Edits to a minibinder against a HIT family protein from Hellea sp.

The target sequence: MPLLDDYNNDNVFAKIIRGEMPCYRIYEDESVLSFLDIFPQSEGHAIVIPKKPSRNLLGLNSKDIGRVFGAVQRISKAVNNSLSPDGIIITQLNGSAAGQTVFHSHVHIIPCYNERIIINHNDKKPKMDEEKLSILAKKIASKL

The starting 64-residue binder: MTIEEILKALFIPDMANLKRQLIEAYKEGDYDEAIEIAKMMEDYNDDERAKEQLRELMELLKKQ

Modelled complex:
Amino acid sequence: MPLLDDYNNDNVFAKIIRGEMPCYRIYEDESVLSFLDIFPQSEGHAIVIPKKPSRNLLGLNSKDIGRVFGAVQRISKAVNNSLSPDGIIITQLNGSAAGQTVFHSHVHIIPCYNERIIINHNDKKPKMDEEKLSILAKKIASKL
Amino acid sequence: MTIEEILKALFIPDMANLKRQLIEAYKEGDYDEAIEIAKMMEDYNDDERAKEQLRELMELLKKQ
């Protein structure tokens, strides 16, 4: 898909911004919303999105970039202080060819832990337990 | 394409953990769970090419 295609406001992140779908919120201001990924790659996997409609990074101006990545830094510090990961991956994908699946600009914050327990999520479900997600979001938010 | 070929070709790093769980369910013969995971991946995906791959995968899994 072309990187310059029109924004479609029916995507799941747009629905979350409008309150049409729930999320496990970590942080919110007038420009940015952050919440836990419900299909996390690791414990504390968070997502940061601009509230402004944009399909990918190319559609954001420098002010939006600053607000989004300022929040990414702040939330990453909160993740570090609450969960003590050994590293953090920050990823942002533009277009399906690069692996973007939701066509609303978003940044992943993926905590990494040296222990290698491939199946030790204790989560045999595709979707993480709702109560655990609520507790985890509050734990991270407490360190903002 | 075979199930294994689709799973290998499916490029969705945003859903890497779901893909891993799907592959695990398939290898364990838990085809109903594999179908459920694939459906969740399809429902949350805006990429029509990936959705078509996931639909084909679900059809093949139903024949298992």
């Amino acid at each position: 898909m072309p990187l310059l295609d029109d924004y479609n406001n029916d995507n799941v992140f747009a629905k979350i911004i409008r309150g049409e779908m729930p999320c496990y919120r970590i942080y919110e201001d007038e420009s940015v919303l952050s919440f836990l990924d419900i299909f996390p790659q690791s414990e504390g996997h968070a997502i940061v999105i601009p509230k402004k409609p944009s399909r990918n990074l190319l559609g954001l101006n420098s002010k939006d970039i600053g607000r989004v990545f300022g929040a990414v830094q702040r939330i990453s510090k909160a993740v570090n202080n609450s969960l003590s990961p050994d590293g953090i991956i920050i990823t942002q994908l533009n277009g399906s060819a690069a692996g973007q699946t939701v066509f609303h600009s978003h940044v992943h914050i993926i905590p990494c832990y040296n222990e290698r327990i491939i199946i030790n999520h204790n989560d045999k479900k595709p979707k993480m337990d709702e109560e655990k997600l609520s507790i985890l979001a509050k734990k991270i938010a407490s360190k903002l | 394409m075979t199930i294994e070929e689709i799973l290998k070709a499916l490029f969705i790093p945003d859903m890497a953990n779901l893909k891993r769980q799907l592959i695990e369910a398939y290898k364990e013969g838990d085809y109903d769970e594999a179908i459920e995971i694939a459906k969740m991946m399809e429902d949350y995906n805006d990429d029509e090419r990936a959705k078509e791959q996931l639909r084909e995968l679900m059809e093949l899994l139903k024949k298992q």

Nothing was measured in the lab: every structure and outcome here is a computed prediction.

The first variant, I12V/E33L, was predicted to be equivalent to the starting design, which remained the parent. In the binder's interface loop, valine leaned on target T101 as isoleucine had. On helix 3, L33 settled against target K124, which the glutamate had only grazed. Neither the branched loop residue's extra carbon nor the acid seemed essential.

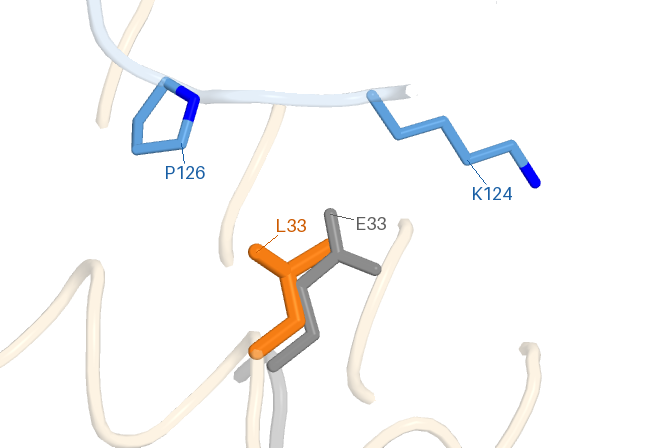
The E33L site with target K124 and P126, showing the old side chain in gray, the new one in orange and target residues in blue. Here and below, any dashes link polar atoms that lie close in one sampled model; the discussion ignores those that don't recur across predictions.

With D14N/Y44V applied, the modelled interaction weakened, and the binder could no longer be placed reliably. Its loop residue D14 had hydrogen-bonded to target T101, H106 and H108, while Y44 on helix 3 had covered target V12, I38 and F39. Asparagine lacks aspartate's charge and valine lacks tyrosine's reach, so either could have been responsible.

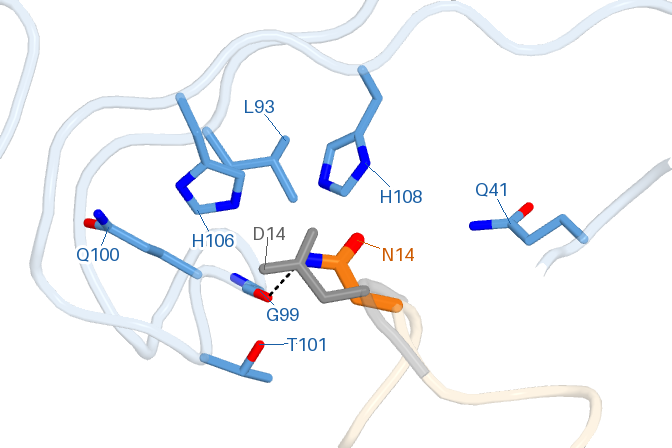
D14N among target residues including T101, H106 and H108.

Introducing R20P/Q21G/E33N/Y44M lowered predicted binding. Binder Q21 had rested on target P126, a contact glycine lost, and M44 kept only F39 from the tyrosine's hydrophobic patch. Binder M40 also left P126. Positions 20 and 33 made little contact before or after, although proline and glycine side by side may have unsettled helix 2.

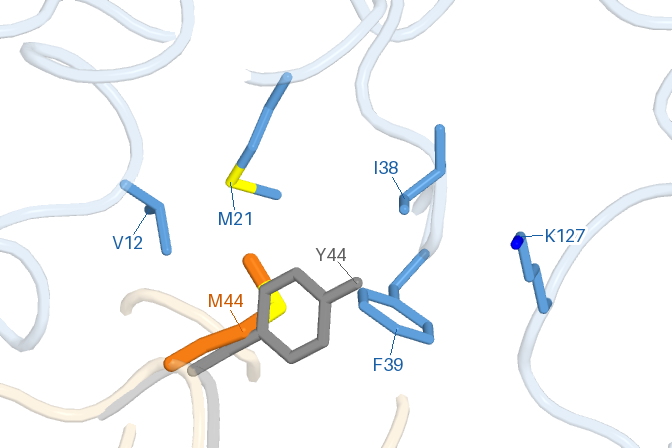
Y44M with target V12, M21, I38 and F39.

In the F11N/I12Y/E33R variant, the binder's computed hold was stronger, and this became the parent. Binder N11 only brushed target A97, A98 and G99, where phenylalanine had lain, and Y12 stayed on target T101. R33 ran alongside target K124 despite their like charges. Those changes hardly explain the gain, but new contacts from binder D14, A16 and N17 to target Q100, Q41 and F39, respectively, suggested a reseating of the loop and helix 2.

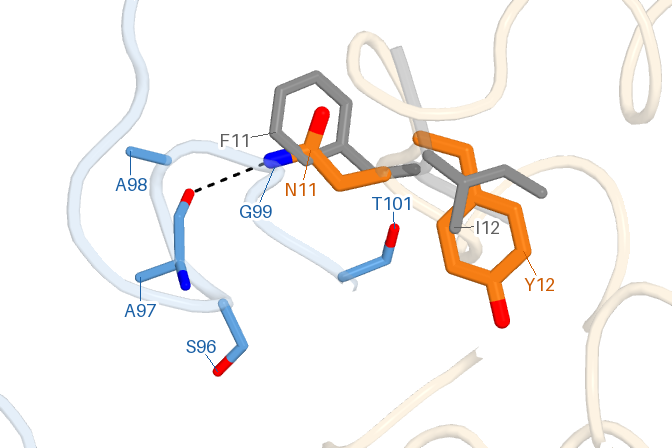
F11N and I12Y beside target S96 to G99 and T101.

A16S/L18M/E24R/M40Q was a large loss for predicted binding. On helix 2, S16 drew back from target Q41, M18 stayed on F39, and R24 gained a salt bridge to target D123. On helix 3, the polar Q40 kept F39 but lost P126. Binder Q21 also lost a hydrogen bond to the P126 backbone, and binder E28 its salt bridge to K124. The new ion pair evidently could not make up for these losses.

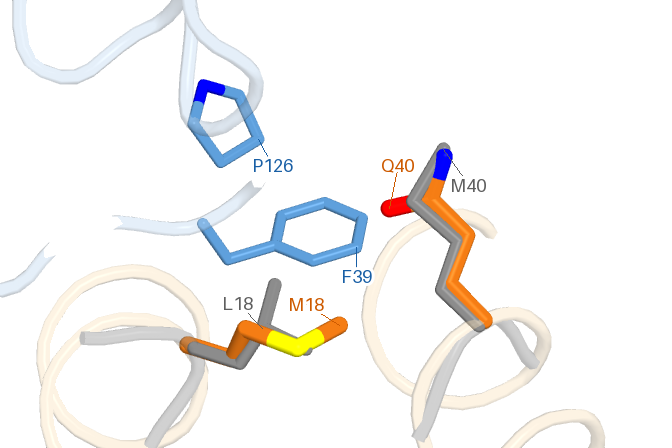
M40Q and L18M with target F39 and P126.

Against the parent, P13M/D43F came out level in the prediction and was set aside. The binder's loop proline had touched target L93 and G99, whereas methionine touched only G99. F43 on helix 3 skimmed target V12 and M21, where aspartate had made no steady contact, probably too lightly for the added hydrophobic surface to matter.

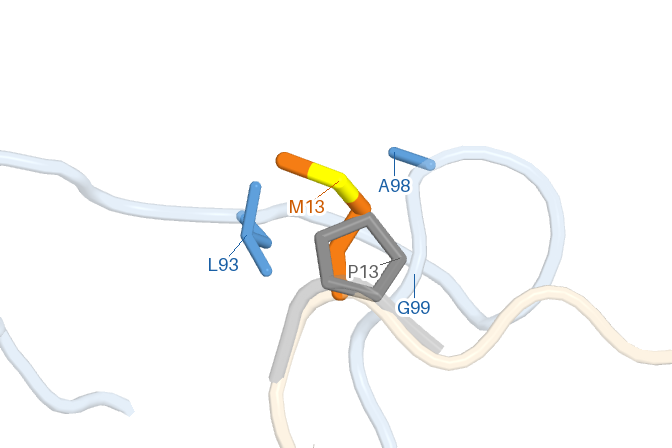
P13M near target L93, A98 and G99.

When N11S/D14Q/N17E/I37Y was applied, the computed interaction weakened sharply, leaving no dependable pose. Binder N11 had been peripheral, but D14 had held the T101 and histidine network, N17 had hydrogen-bonded to the target's P40 backbone, and I37 had sat on P126. Glutamine is longer than aspartate and uncharged, a plausible mismatch, though the other edits could have contributed.

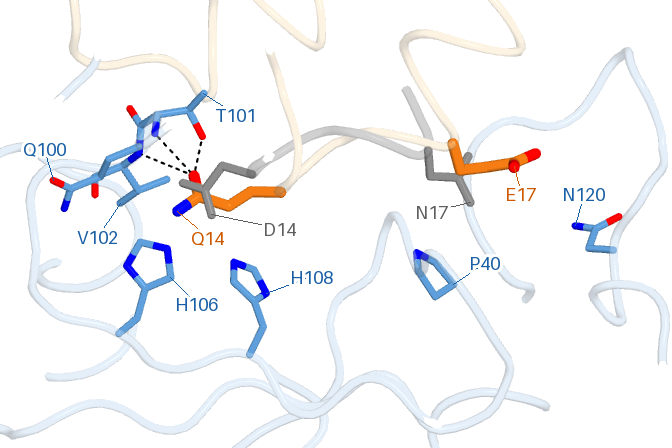
D14Q and N17E with target residues including P40, T101, H106 and H108.

Introducing P13R/M40E/Y44F/D46Y cut predicted binding heavily, again without a credible pose. Binder D46, in the loop after helix 3, had hydrogen-bonded to the backbone of target T101 and F103 and nestled against target N11 and V102. Tyrosine may have been too bulky there. The edits at 13 and 40 also put charges where nonpolar side chains had met target L93, F39 and P126, while F44 merely dropped a hydroxyl.

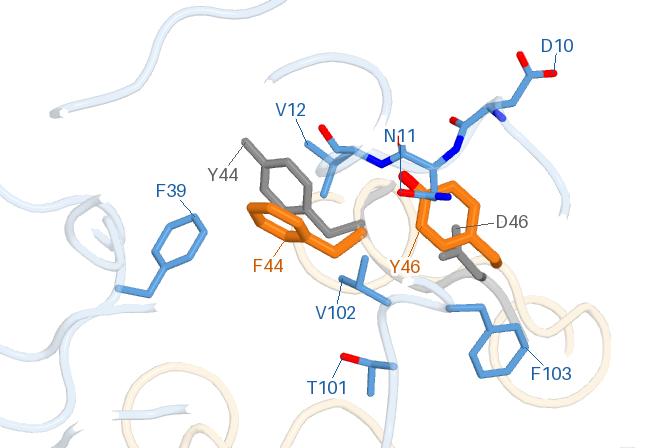
D46Y and Y44F, laid onto the parent's pose, with target residues including V12, F39 and T101 to F103.

In the L18I/D46M variant, the modelled hold was far weaker and the binder's placement was uncertain. Binder L18 had lain against target F39, and isoleucine preserved its greasy character. Methionine at 46 was the more drastic change, since it cannot stand in for a carboxylate accepting a backbone hydrogen bond, making it the likelier cause.

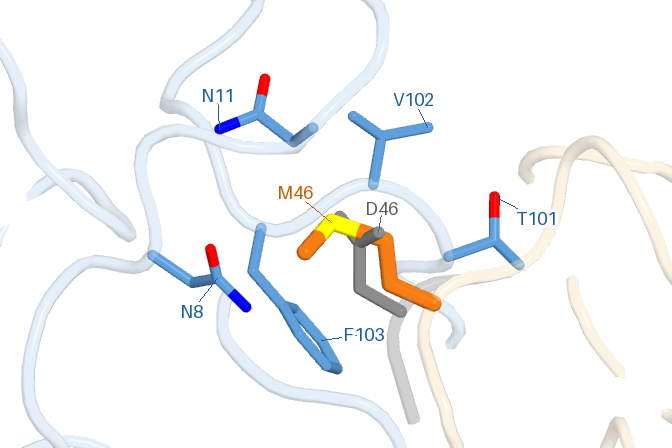
D46M with target N8, N11 and T101 to F103.

R20H/N45D was predicted to be binding-neutral and was not carried forward. Binder R20 on helix 2 had hydrogen-bonded to target H121, while histidine only grazed I119. In the loop, D45 rested on target T101 just as the similarly shaped asparagine had. The arginine's hydrogen bond appeared dispensable.

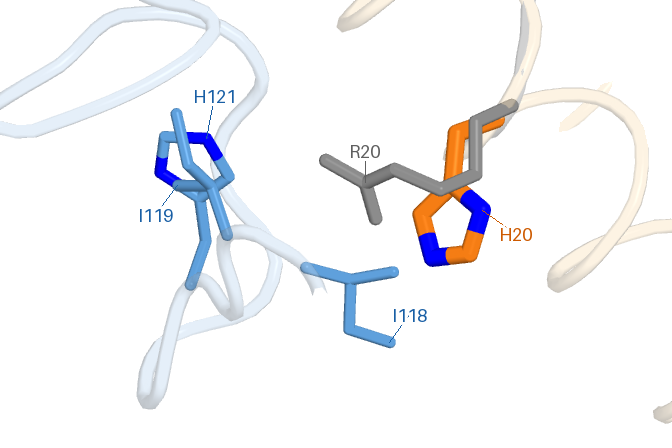
R20H near target I118, I119 and H121.

Compared with the parent, D14N/Y44P/D46L was computed to be far worse, with no trustworthy pose. It removed both binder aspartates that hydrogen-bonded around target T101, and replaced the ring covering target V12 and F39 with a proline likely to distort the end of helix 3. Any of these could have been costly.

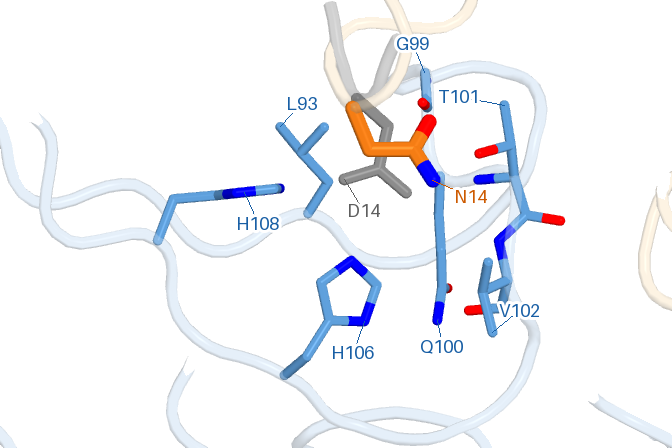
D14N, laid onto the parent's pose, with target residues including T101, H106 and H108.

With N11Y/L18I/Y44V applied, predicted contact weakened. Binder Y11 found no steady partner, I18 stayed on target F39, and the short V44 reached target V12 but no longer F39. Binder N17 lost F39 too, so poorer coverage of that ring was a reasonable explanation. A pose survived with both L18I and Y44V, which pointed to the aspartate edits as the reason their earlier variants had lost theirs.

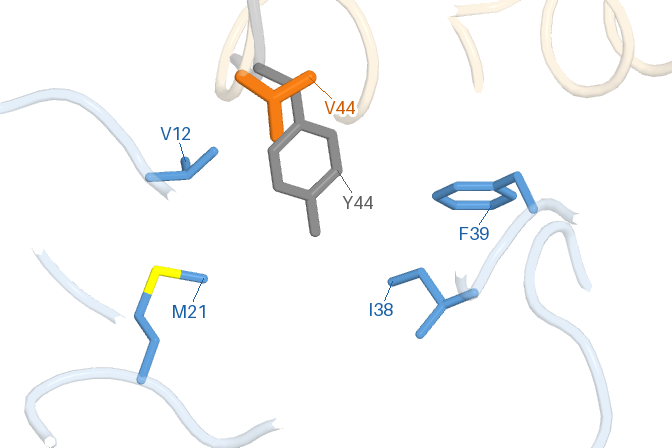
Y44V with target V12, M21, I38 and F39.

Introducing M15I/L18D greatly lowered predicted binding and left the binder without a well-defined position. Binder M15 had touched target T101, and L18 had covered F39. Burying a carboxylate against an aromatic face is expensive, so D18 was the natural suspect, though the branched I15 might also have strained the loop.

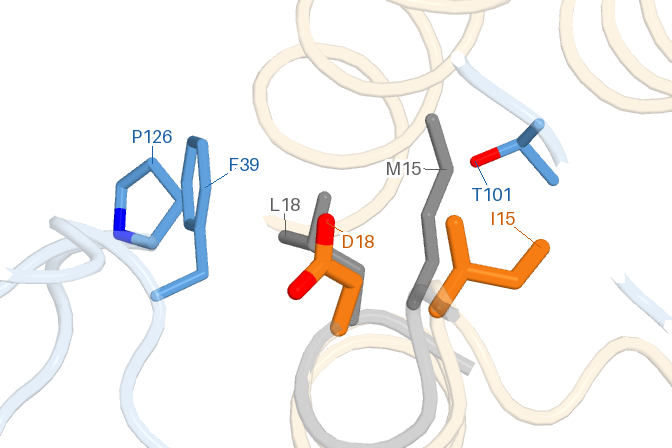
L18D and M15I with target F39, T101 and P126.

In the P13Y/L18I/Y44E variant, the computed hold was much weaker. Binder Y13 reached beyond target L93 to T91 and I110, its backbone hydrogen-bonding to Q41, but gave up G99. I18 touched both F39 and P126. E44, however, lost target V12 and only skimmed F39, T101 and V102. An acid probably suited that hydrophobic patch poorly, and the extra contacts at 13 need not have been favorable.

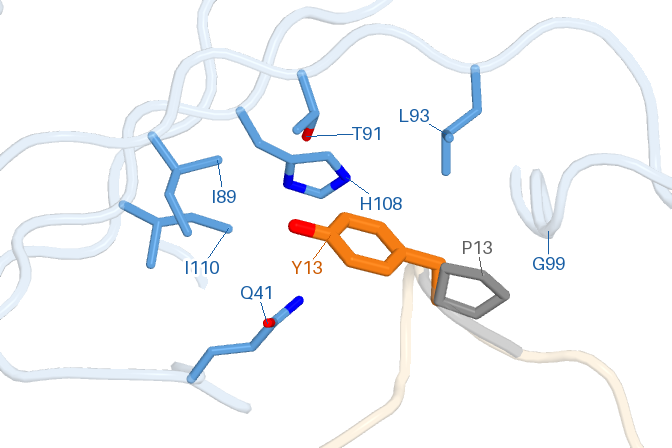
P13Y with target residues including Q41, T91, L93 and I110.

A16L/R33L/N45T/D47V was a major loss for predicted binding. Binder L16 and L33 made only glancing contact with target Q41 and K124, where alanine and arginine had sat closely. In the loop, T45 gained a hydrogen bond to the T101 backbone, and V47 added T101 to the aspartate's contacts with target S96 and F103. Meanwhile binder E28 lost its K124 salt bridge and E36 left P126, so loosening along that edge may have outweighed the gains.

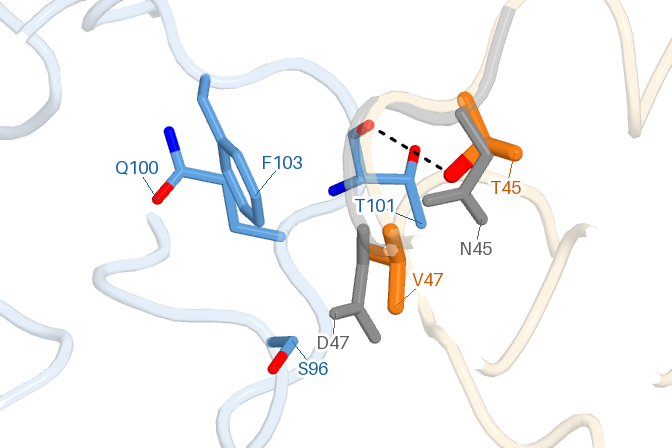
D47V and N45T with target S96, Q100, T101 and F103.

Relative to the parent, A16Y/M40Q/Y44F was predicted to be worse. Each new side chain kept its predecessor's partners on the target: Y16 on Q41, Q40 on F39 and P126, and F44 on V12 and F39. Binder N17 and E36 did slip off F39 and P126. The contacts explained little, though a polar amide at 40 may again have been a poor match for those rings.

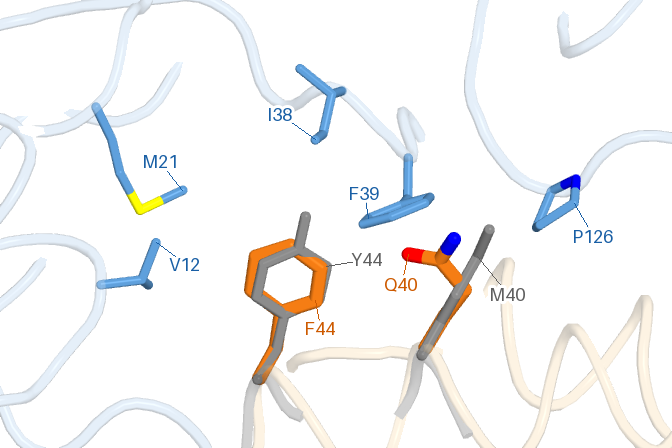
Y44F and M40Q with target V12, M21, I38, F39 and P126.

When Y12V/P13M/I37V/M40I was applied, the modelled interaction strengthened, and the variant became the parent. Binder V12 kept target T101, V37 kept P126, and I40 kept F39 and P126. M13 touched L93 and G99 and added a backbone-to-backbone hydrogen bond with G99, while binder N11 now bonded to the target's S96 backbone. Replacing proline frees a backbone NH, but P13M had brought neither that bond nor a gain alongside D43F, so the benefit seemed to depend on the combination.

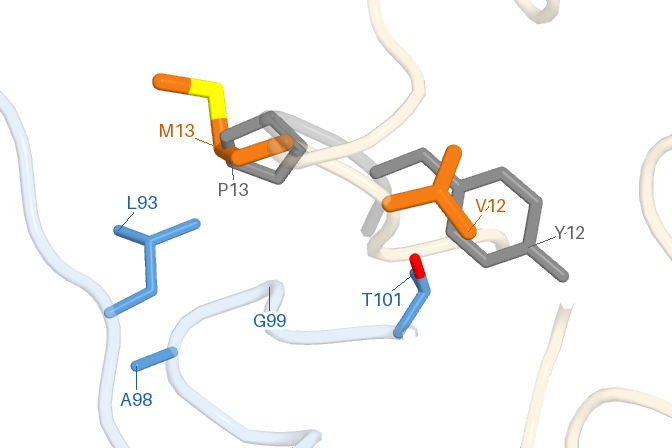
P13M and Y12V with target L93, A98, G99 and T101.

Introducing N17S/M58I raised predicted binding, and both edits were carried forward. Binder S17 preserved the hydrogen bond to the target's P40 backbone and traded close contact with F39 and P40 for Q41. A smaller side chain may have let helix 2 sit more comfortably. Position 58 on helix 4 had no steady target contact either way, although an effect through the fold could not be excluded.

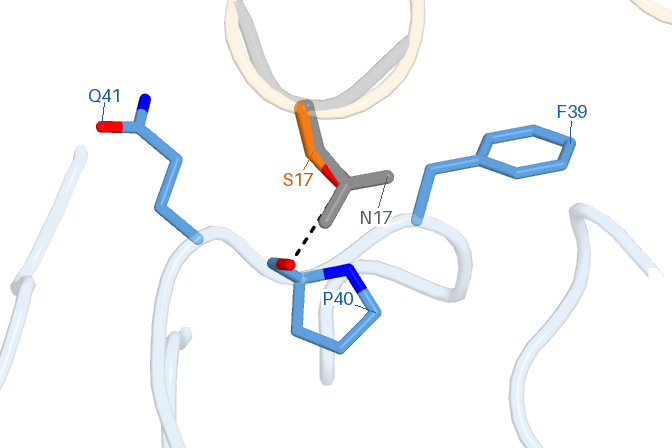
N17S with target F39, P40 and Q41.

In the D14L/E28D/R33I/E36L variant, the predicted hold was far weaker, with no reliable pose. Leucine could not reproduce binder D14's side-chain hydrogen bonds to target H106 and H108. The other edits shortened the acid paired with target K124, removed the arginine bonded to its backbone, and replaced the glutamate lying on P126, so two parts of the interface were disturbed at once.

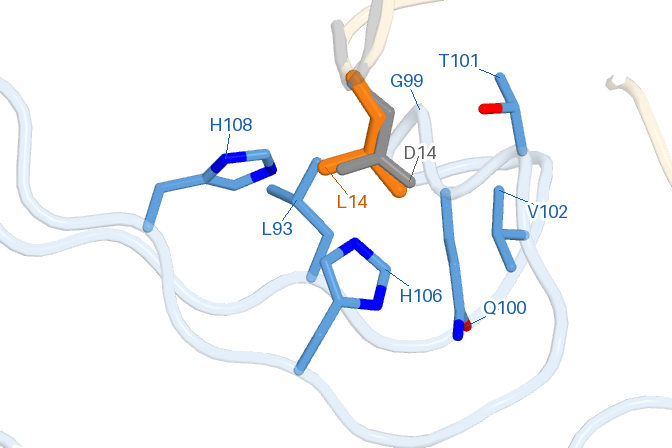
D14L, laid onto the parent's pose, with target residues including T101, H106 and H108.

The best design overall was the N17S/M58I variant, which differed from the start by F11N/I12V/P13M/N17S/E33R/I37V/M40I/M58I. It was predicted to bind far better, with a confidently modelled interface.

Its sequence: MTIEEILKALNVMDMASLKRQLIEAYKEGDYDRAIEVAKIMEDYNDDERAKEQLRELIELLKKQ

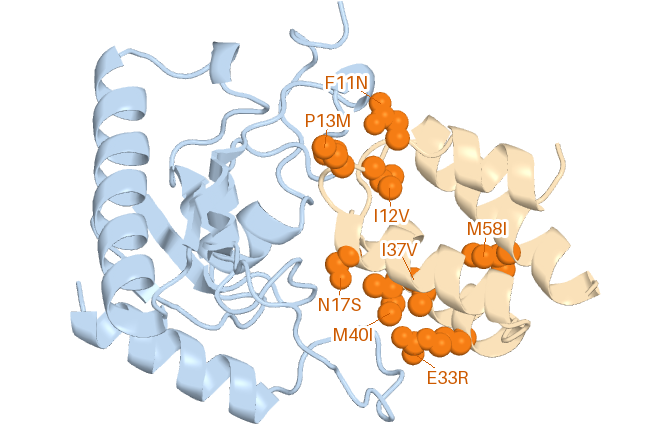
The final complex, with the target in pale blue, the binder in pale orange and side chains that differ from the start as orange spheres.

For this target, the predictions favored aspartate at binder positions 14 and 46, the first engaging target T101, H106 and H108, the second the backbone of T101 and F103. Every variant replacing either lost a reliable pose, even with asparagine at 14, although neither was edited alone. Around target F39, P126 and V12, they favored hydrophobic side chains: leucine at binder 18, isoleucine or methionine at 40, valine or isoleucine at 37, and tyrosine at 44.

In the binder's first interface loop, the preferred combination was N11, V12 and M13, following the target from S96 to T101, with small A16 and S17 beside target P40 and Q41. Binder Q21, E28, R33 and E36 held the edge at target K124 and P126. The predictions argued against acids at 18, 40 or 44, glutamine at 40, short side chains at 44, and proline or glycine within the contacting helices, and gave no reason to trade established contacts for new ones at the rim.